Designing an antibody Fv against BolA-like protein 3

The binder covers a surface of Panagrolaimidae BolA-like protein 3 made of a lysine-rich helical stretch, a histidine-bearing loop and neighboring strands with exposed hydrophobic side chains. All structures and binding outcomes here come from a computer model, with nothing measured.

Target sequence: MGPPTTTLAEKHIVSKLKEAFKKAKIVEAEDISGGCGSMYKVRVEAPEFSGKLKVQQHKMVTDCLKEDIKNWHGIVIETKAV

Starting Fv: VH: QVQLQESGPGLVAPSQSLSITCTVSGFDDDIYLDNWVRQPPGKGLEWLGMIIPNGNPYYNSALKSRLSISKDNSKSQVFLKMNSLHTDDTARYYCARAIQPFFDYWGQGTTLTVSS VL: DIVLTQSPASLSASVGETVTITCRASGNVRNLLAWYQQKQGKSPQLLVYSASDLADGVPSRFSGSGSGTQYSLKINSLQPEDFGSYYCQHVYSDPYTFGGGTKLEIK

A model of the two together, with the target as the first chain:
Amino acid sequence: MGPPTTTLAEKHIVSKLKEAFKKAKIVEAEDISGGCGSMYKVRVEAPEFSGKLKVQQHKMVTDCLKEDIKNWHGIVIETKAV
Amino acid sequence: QVQLQESGPGLVAPSQSLSITCTVSGFDDDIYLDNWVRQPPGKGLEWLGMIIPNGNPYYNSALKSRLSISKDNSKSQVFLKMNSLHTDDTARYYCARAIQPFFDYWGQGTTLTVSS
Amino acid sequence: DIVLTQSPASLSASVGETVTITCRASGNVRNLLAWYQQKQGKSPQLLVYSASDLADGVPSRFSGSGSGTQYSLKINSLQPEDFGSYYCQHVYSDPYTFGGGTKLEIK
Repeated sequence: MGPPTTTLAEKHIVSKLKEAFKKAKIVEAEDISGGCGSMYKVRVEAPEFSGKLKVQQHKMVTDCLKEDIKNWHGIVIETKAV
Repeated sequence: QVQLQESGPGLVAPSQSLSITCTVSGFDDDIYLDNWVRQPPGKGLEWLGMIIPNGNPYYNSALKSRLSISKDNSKSQVFLKMNSLHTDDTARYYCARAIQPFFDYWGQGTTLTVSS
Repeated sequence: DIVLTQSPASLSASVGETVTITCRASGNVRNLLAWYQQKQGKSPQLLVYSASDLADGVPSRFSGSGSGTQYSLKINSLQPEDFGSYYCQHVYSDPYTFGGGTKLEIK
């Protein structure tokens, strides 16, 4: 079970993604490391992904979270053009 | 174009140390997870450890006392060192790089033989 | 450590058959499970990530499924290029262990 501080990290991640993807219909973040704060799953469904390959969509997400990712053991990214 | 290339000594005597270098090209930043995996002849894959972007290494606990993983981003290189080699350490050693925690990019591997 | 148990360890099948390989985890890996294909003499290649998502370029005859502690890789309409070894891996917690592998051979 994770400490309460991972909830704040999840909100921080969502806030950054919403700022980068202002037209997004879904933005979610979840600590998937059992509350250790070392691995996150993010889901972004946004029209900004239209016409882009999956790898390009994922790069847009990692560019947004570049400084946060440096301290993590991984990020699982789901993207969808909507 | 992404490429990973391992280079190592090939043949090493027991009790000596191993150093393998993974040279990486085709990436434009330093957000990657770099992993080491080995495969003894005719056997399965064993995860050895990783280094995360901030430079902190993490190791398979069974091997932790003998392993060291480091990197030099200016040279695009990741290093694996292993001390006190046994013949059981004979294997093909791979580096693998991930944007996500799943290993999208693998080198060809380099064979280490530990023999008297 | 989470142990992944693959079954079967080896399997013989003919072109055109459908095969299923299973991976059972000793603890919940929360879909942080991948499948790799390794042809003889080659590096592993990612097939499936996050339990069910196909990696780029992987034919749709491959599918992954499962959750919690039970995961499967299914290959529909087996092709000659599908023969080789298959490994599951979790990336939920250290160490990121692999299953023991399944060798798929032509009958």

H: and L: mark the binder's heavy and light chains, and unprefixed residues belong to the target. Numbering is sequential along each chain. Each round modifies the parent sequence, meaning the best design so far, and is compared with it.

Round 1 changes H:isoleucine 99 to valine, L:valine 29 to isoleucine, L:leucine 32 to threonine and L:tyrosine 92 to arginine. H:Ile99 packs on Thr62, L:Val29 has no steady contact, L:Leu32 rests against Ile32, and L:Tyr92 grazes Ile32 and Gly34. Predicted affinity rises, and all four carry forward. L:Arg92 hydrogen-bonds to the Ile32 backbone and L:Arg30 gains a salt bridge with Glu30. These may outweigh the lighter packing of H:Val99 and L:Thr32 and a lost H:Asp28 bridge to Lys59, though no substitution is isolated.

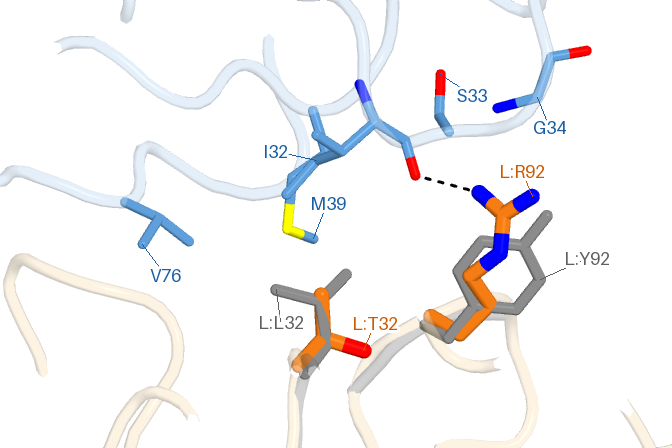
L:Tyr92 to arginine and L:Leu32 to threonine near Ile32, Gly34 and Met39, with old side chains gray, new ones orange and target residues blue. These views use one predicted model apiece and draw its polar contacts as dashes; the discussion ignores those that don't recur across predictions.

Round 2 takes L:tyrosine 96 to arginine in CDR-L3, where the ring brushes Met39 and His73. The score is about level, so the parent sequence stays. Arginine hydrogen-bonds to the His73 backbone while H:Ile31 loses its packing on Lys70, possibly an even trade.

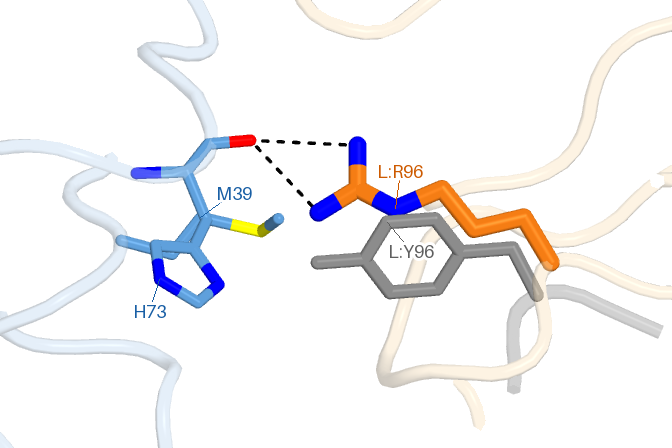
L:Tyr96 to arginine beside Met39 and His73.

Round 3 switches H:aspartate 30 to arginine in CDR-H1. The aspartate, bridged to Lys70 in the starting model, only skims Lys66 in this parent. The variant is far inferior by the score and is dropped. Arginine finds no steady partner, and packing on Lys70 and Val76 is lost elsewhere. A positive charge probably fits badly beside these lysines.

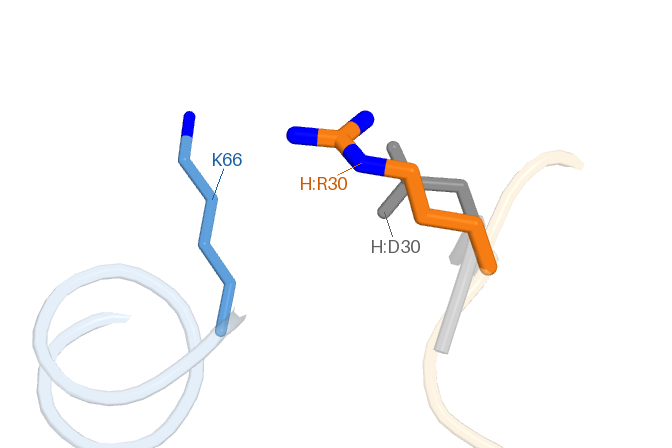
H:Asp30 to arginine near Lys66.

Round 4 changes H:alanine 98 to serine, at a CDR-H3 position with no steady target contact. It outperforms in silico and becomes the parent sequence. Serine makes no steady contact either, and H:Gln100 loses a hydrogen bond to His58, so the contacts do not explain the gain.

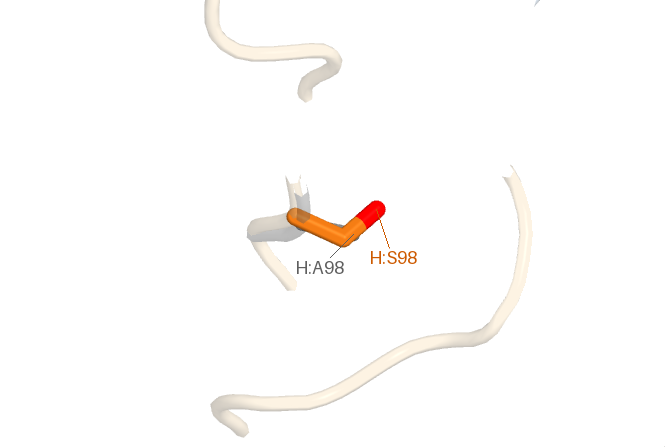
H:Ala98 to serine, with no target residue close enough to draw.

Round 5 combines H:isoleucine 52 to valine, H:valine 99 to phenylalanine and L:tyrosine 49 to asparagine. H:Ile52 packs on Asn71, Trp72 and His73, H:Val99 grazes Thr62 and Ile75, and the framework residue L:Tyr49 brushes Lys54 and His58. A large predicted loss follows, and none is kept. H:Phe99 packs on Thr62, but H:Val52 hardly reaches the target loop and L:Asn49 loses touch. Shortening those two side chains may cost more than the new ring supplies.

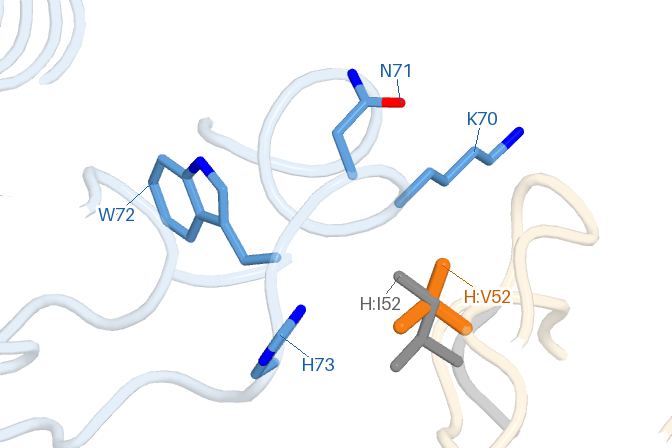
H:Ile52 to valine beside Lys70, Asn71, Trp72 and His73.

Round 6 tries L:tyrosine 96 to arginine on the parent containing H:Ser98, again replacing light contacts with Met39 and His73. Predicted affinity is essentially unchanged, and the tyrosine stays. The His73 backbone bond reappears, perhaps offset by lost packing on Trp72 and Met39.

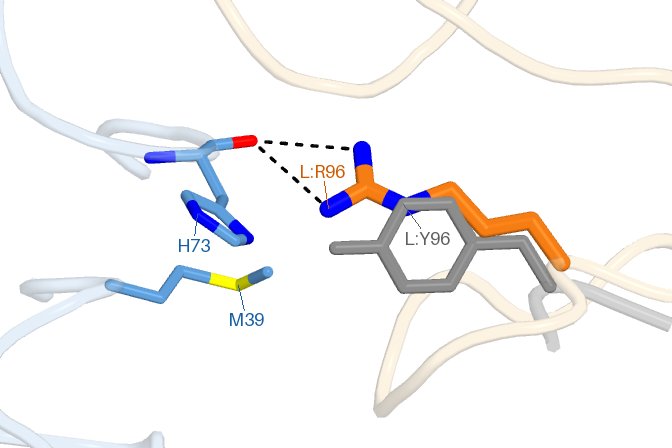
L:Tyr96 to arginine next to Met39 and His73.

Round 7 changes H:glutamine 100 to phenylalanine, L:threonine 32 to serine, L:tyrosine 49 to asparagine and L:tyrosine 96 to isoleucine. H:Gln100 packs on Ile77 and hydrogen-bonds to its backbone, while the three light-chain residues touch the target only lightly. The design underperforms badly in silico and is discarded. The model cannot place it confidently, so new contacts are unknown. Phenylalanine cannot make the glutamine's side-chain hydrogen bonds, which is one possible cause.

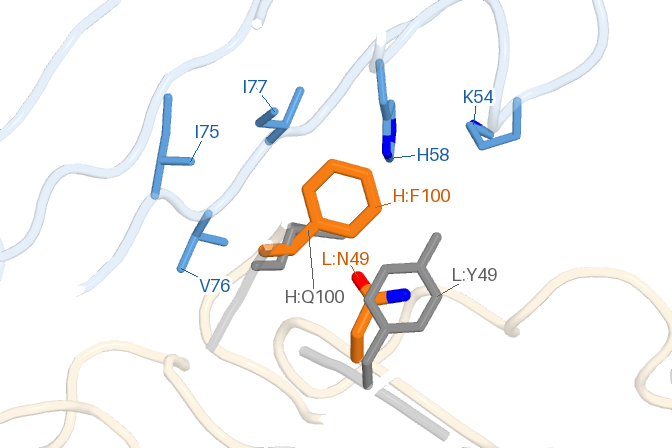
H:Gln100 to phenylalanine and L:Tyr49 to asparagine near Lys54, His58 and Ile77.

Round 8 brings H:aspartate 30 to glycine, H:leucine 33 to isoleucine, H:tyrosine 58 to methionine and L:tyrosine 96 to serine. H:Asp30 bridges to Lys70 in this parent, H:Leu33 and H:Tyr58 pack on His73, and L:Tyr96 grazes Met39 and His73. Predicted affinity falls sharply, leaving the parent in place. H:Met58 still packs on His73, but H:Ile33 only skims it, and H:Gly30 and L:Ser96 lose contact. H:Asp29 also loses its Lys66 bridge. Weaker charge pairing and a looser fit around the histidine likely outweigh the contacts gained elsewhere.

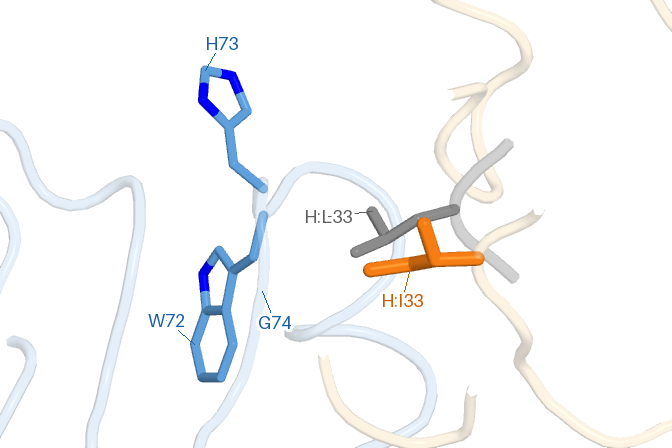
H:Leu33 to isoleucine beside Trp72, His73 and Gly74.

Round 9 changes H:aspartate 30 to glutamate, H:asparagine 54 to aspartate, L:arginine 92 to phenylalanine and L:tyrosine 96 to glutamine. The original residues supply, respectively, the Lys70 salt bridge, hydrogen bonds to Lys70 and Asn71, the Ile32 backbone bond, and slight contact with Met39 and His73. The result is far inferior by the score and is set aside. No reliable binding arrangement emerges, so the cause is unclear. Keeping an acid at H:30 does not suffice in this combination.

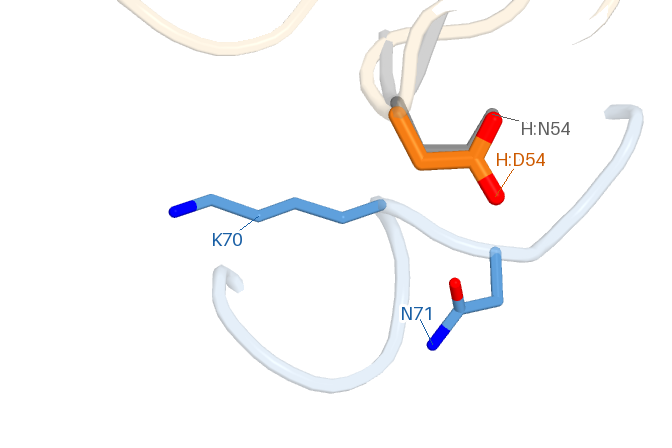
H:Asn54 to aspartate near Lys70 and Asn71.

Round 10 takes H:aspartate 30 to asparagine, H:proline 101 to isoleucine and L:valine 91 to glutamate. The aspartate pairs with Lys70, the proline packs on Met39 and Val76, and the valine brushes Met39. The predicted loss is large, and nothing carries forward. H:Ile101 adds packing on Gly74 and Ile75, but neutral H:Asn30 merely grazes Lys70, and L:Glu91 puts a charge beside hydrophobic Met39. Either could hurt, as could losing proline's restraint on the loop.

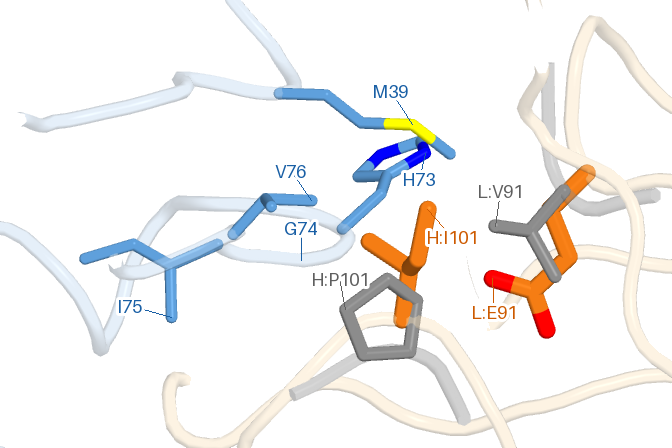
H:Pro101 to isoleucine and L:Val91 to glutamate near Met39, Gly74, Ile75 and Val76.

Round 11 changes only H:asparagine 54 to glutamine in CDR-H2. The asparagine hydrogen-bonds to Asn71 and, backbone to backbone, to Lys70. Predicted affinity falls, so asparagine stays. The backbone bond survives and H:Gln100 regains its His58 bond, but the Asn71 bond disappears. The extra methylene probably carries the amide out of position.

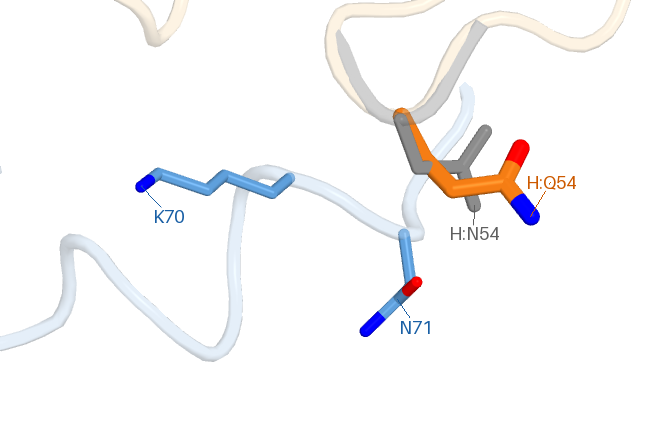
H:Asn54 to glutamine near Lys70 and Asn71.

Round 12 combines H:isoleucine 52 to glutamine, H:phenylalanine 102 to leucine and L:arginine 92 to glutamine. These residues start out packing on Asn71 through His73, packing on Val76, and bonding to the Ile32 backbone, respectively. The variant underperforms by a wide margin in silico and is dropped. H:Gln52 packs on Trp72 and bonds to its backbone, but H:Leu102 loses contact and L:Gln92 only brushes Ile32. H:Pro101 also leaves Val76, and H:Asn54 loses its Lys70 bond, so the damage seems spread across the interface.

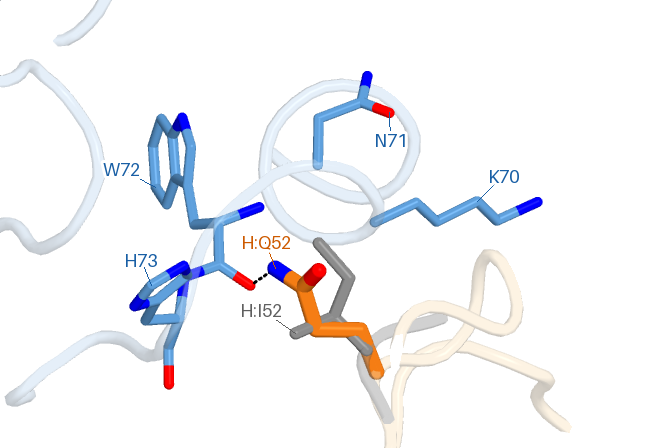
H:Ile52 to glutamine beside Asn71, Trp72 and His73.

Round 13 changes H:methionine 50 to glutamine, H:glutamine 100 to glutamate and L:tyrosine 96 to histidine. The methionine packs on His73, the glutamine holds Ile77, and the tyrosine skims Met39 and His73. This is inferior by the score and is not retained. H:Glu100 keeps the Ile77 contacts and bonds to His58, while L:His96 behaves much like tyrosine. H:Gln50 hardly touches His73, however, and H:Asp30 leaves Lys70 to replace H:Asp29 at Lys66. The looser packing and lost bridge may account for the decline.

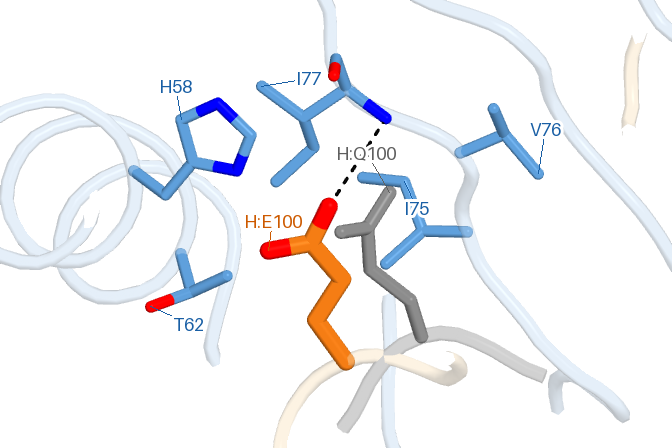
H:Gln100 to glutamate near His58 and Ile77.

Round 14 swaps H:isoleucine 31 to leucine, where the isoleucine lies against Thr62, Lys66, Ile69 and Lys70. The outcome is a predicted loss, and isoleucine stays. Leucine keeps the first three contacts but misses Lys70, and the neighboring aspartates lose their bridges to Lys66 and Lys70. Isoleucine's branching near the backbone may help position that acidic loop.

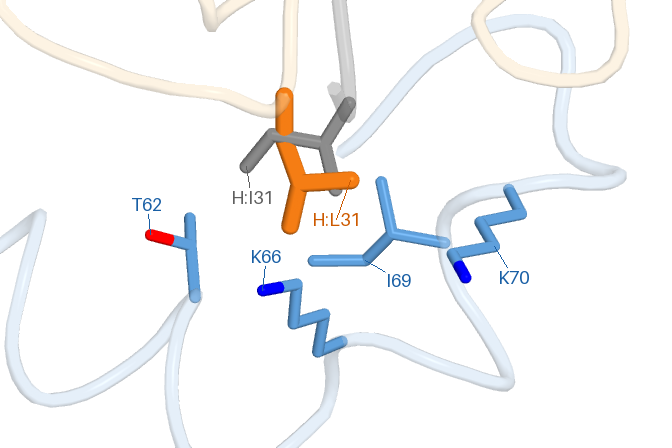
H:Ile31 to leucine against Thr62, Lys66, Ile69 and Lys70.

Round 15 changes H:phenylalanine 103 to leucine, L:threonine 32 to leucine and L:tyrosine 96 to arginine. The phenylalanine has no steady target contact, the threonine grazes Ile32, and the tyrosine brushes Met39 and His73. The design is superior by the score, and all three are kept. L:Leu32 restores the starting packing on Ile32, L:Arg96 bonds to the His73 backbone, and H:Leu103 stays out of contact. Since the arginine alone made little difference, the gain may come from either leucine or from the combination.

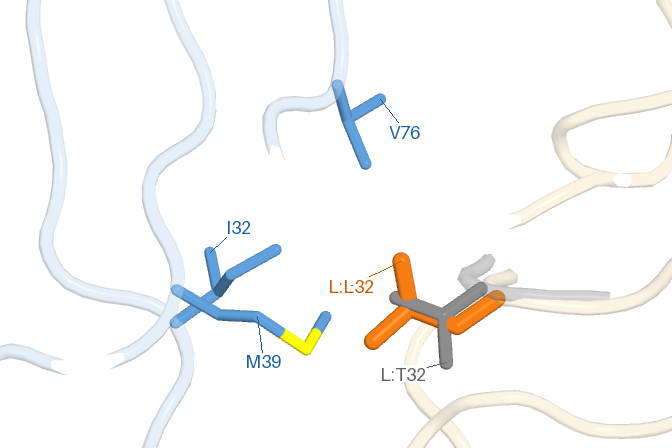
L:Thr32 to leucine near Ile32, Met39 and Val76.

This last design is the overall best, far superior to the start by the score and with a confidently modelled interface. It differs from the start by H:Ser98, H:Val99, H:Leu103, L:Ile29, L:Arg92 and L:Arg96.

Final Fv: VH: QVQLQESGPGLVAPSQSLSITCTVSGFDDDIYLDNWVRQPPGKGLEWLGMIIPNGNPYYNSALKSRLSISKDNSKSQVFLKMNSLHTDDTARYYCARSVQPFLDYWGQGTTLTVSS VL: DIVLTQSPASLSASVGETVTITCRASGNIRNLLAWYQQKQGKSPQLLVYSASDLADGVPSRFSGSGSGTQYSLKINSLQPEDFGSYYCQHVRSDPRTFGGGTKLEIK

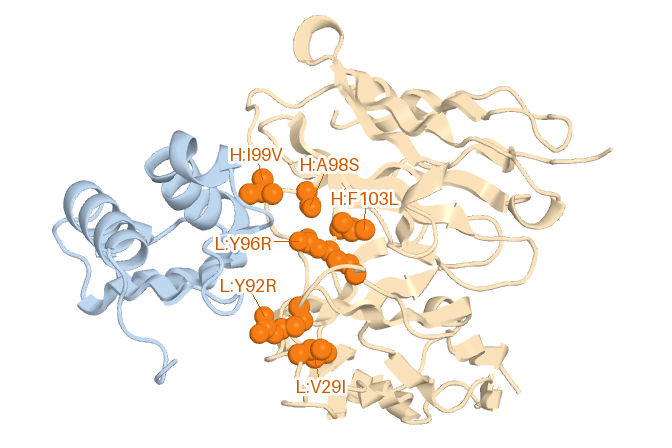
The final complex, with the target pale blue, the binder pale orange and side chains that differ from the start as orange spheres.

Against this target, the predictions favor aspartates at H:29 and H:30 facing Lys59, Lys66 and Lys70, isoleucine at H:31 beside them, and the short amide of H:Asn54 at Asn71. Single substitutions argue against arginine at H:30, leucine at H:31 and glutamine at H:54.

The remaining preferences are less certain because they rest on grouped substitutions and modelled contacts. His73 is best surrounded by the hydrophobic and aromatic side chains of H:Leu33, H:Met50, H:Ile52 and H:Tyr58. The strand wants H:Pro101 and H:Phe102 on Val76 and a hydrogen-bonding residue such as H:Gln100 at Ile77. On the light chain, the predictions favor L:Leu32 and L:Arg92 at Ile32 and L:Arg30 opposite Glu30, while L:96 accepts tyrosine or arginine. They disfavor loosening the packing around His73 or giving up the lysine salt bridges, even when new contacts appear elsewhere.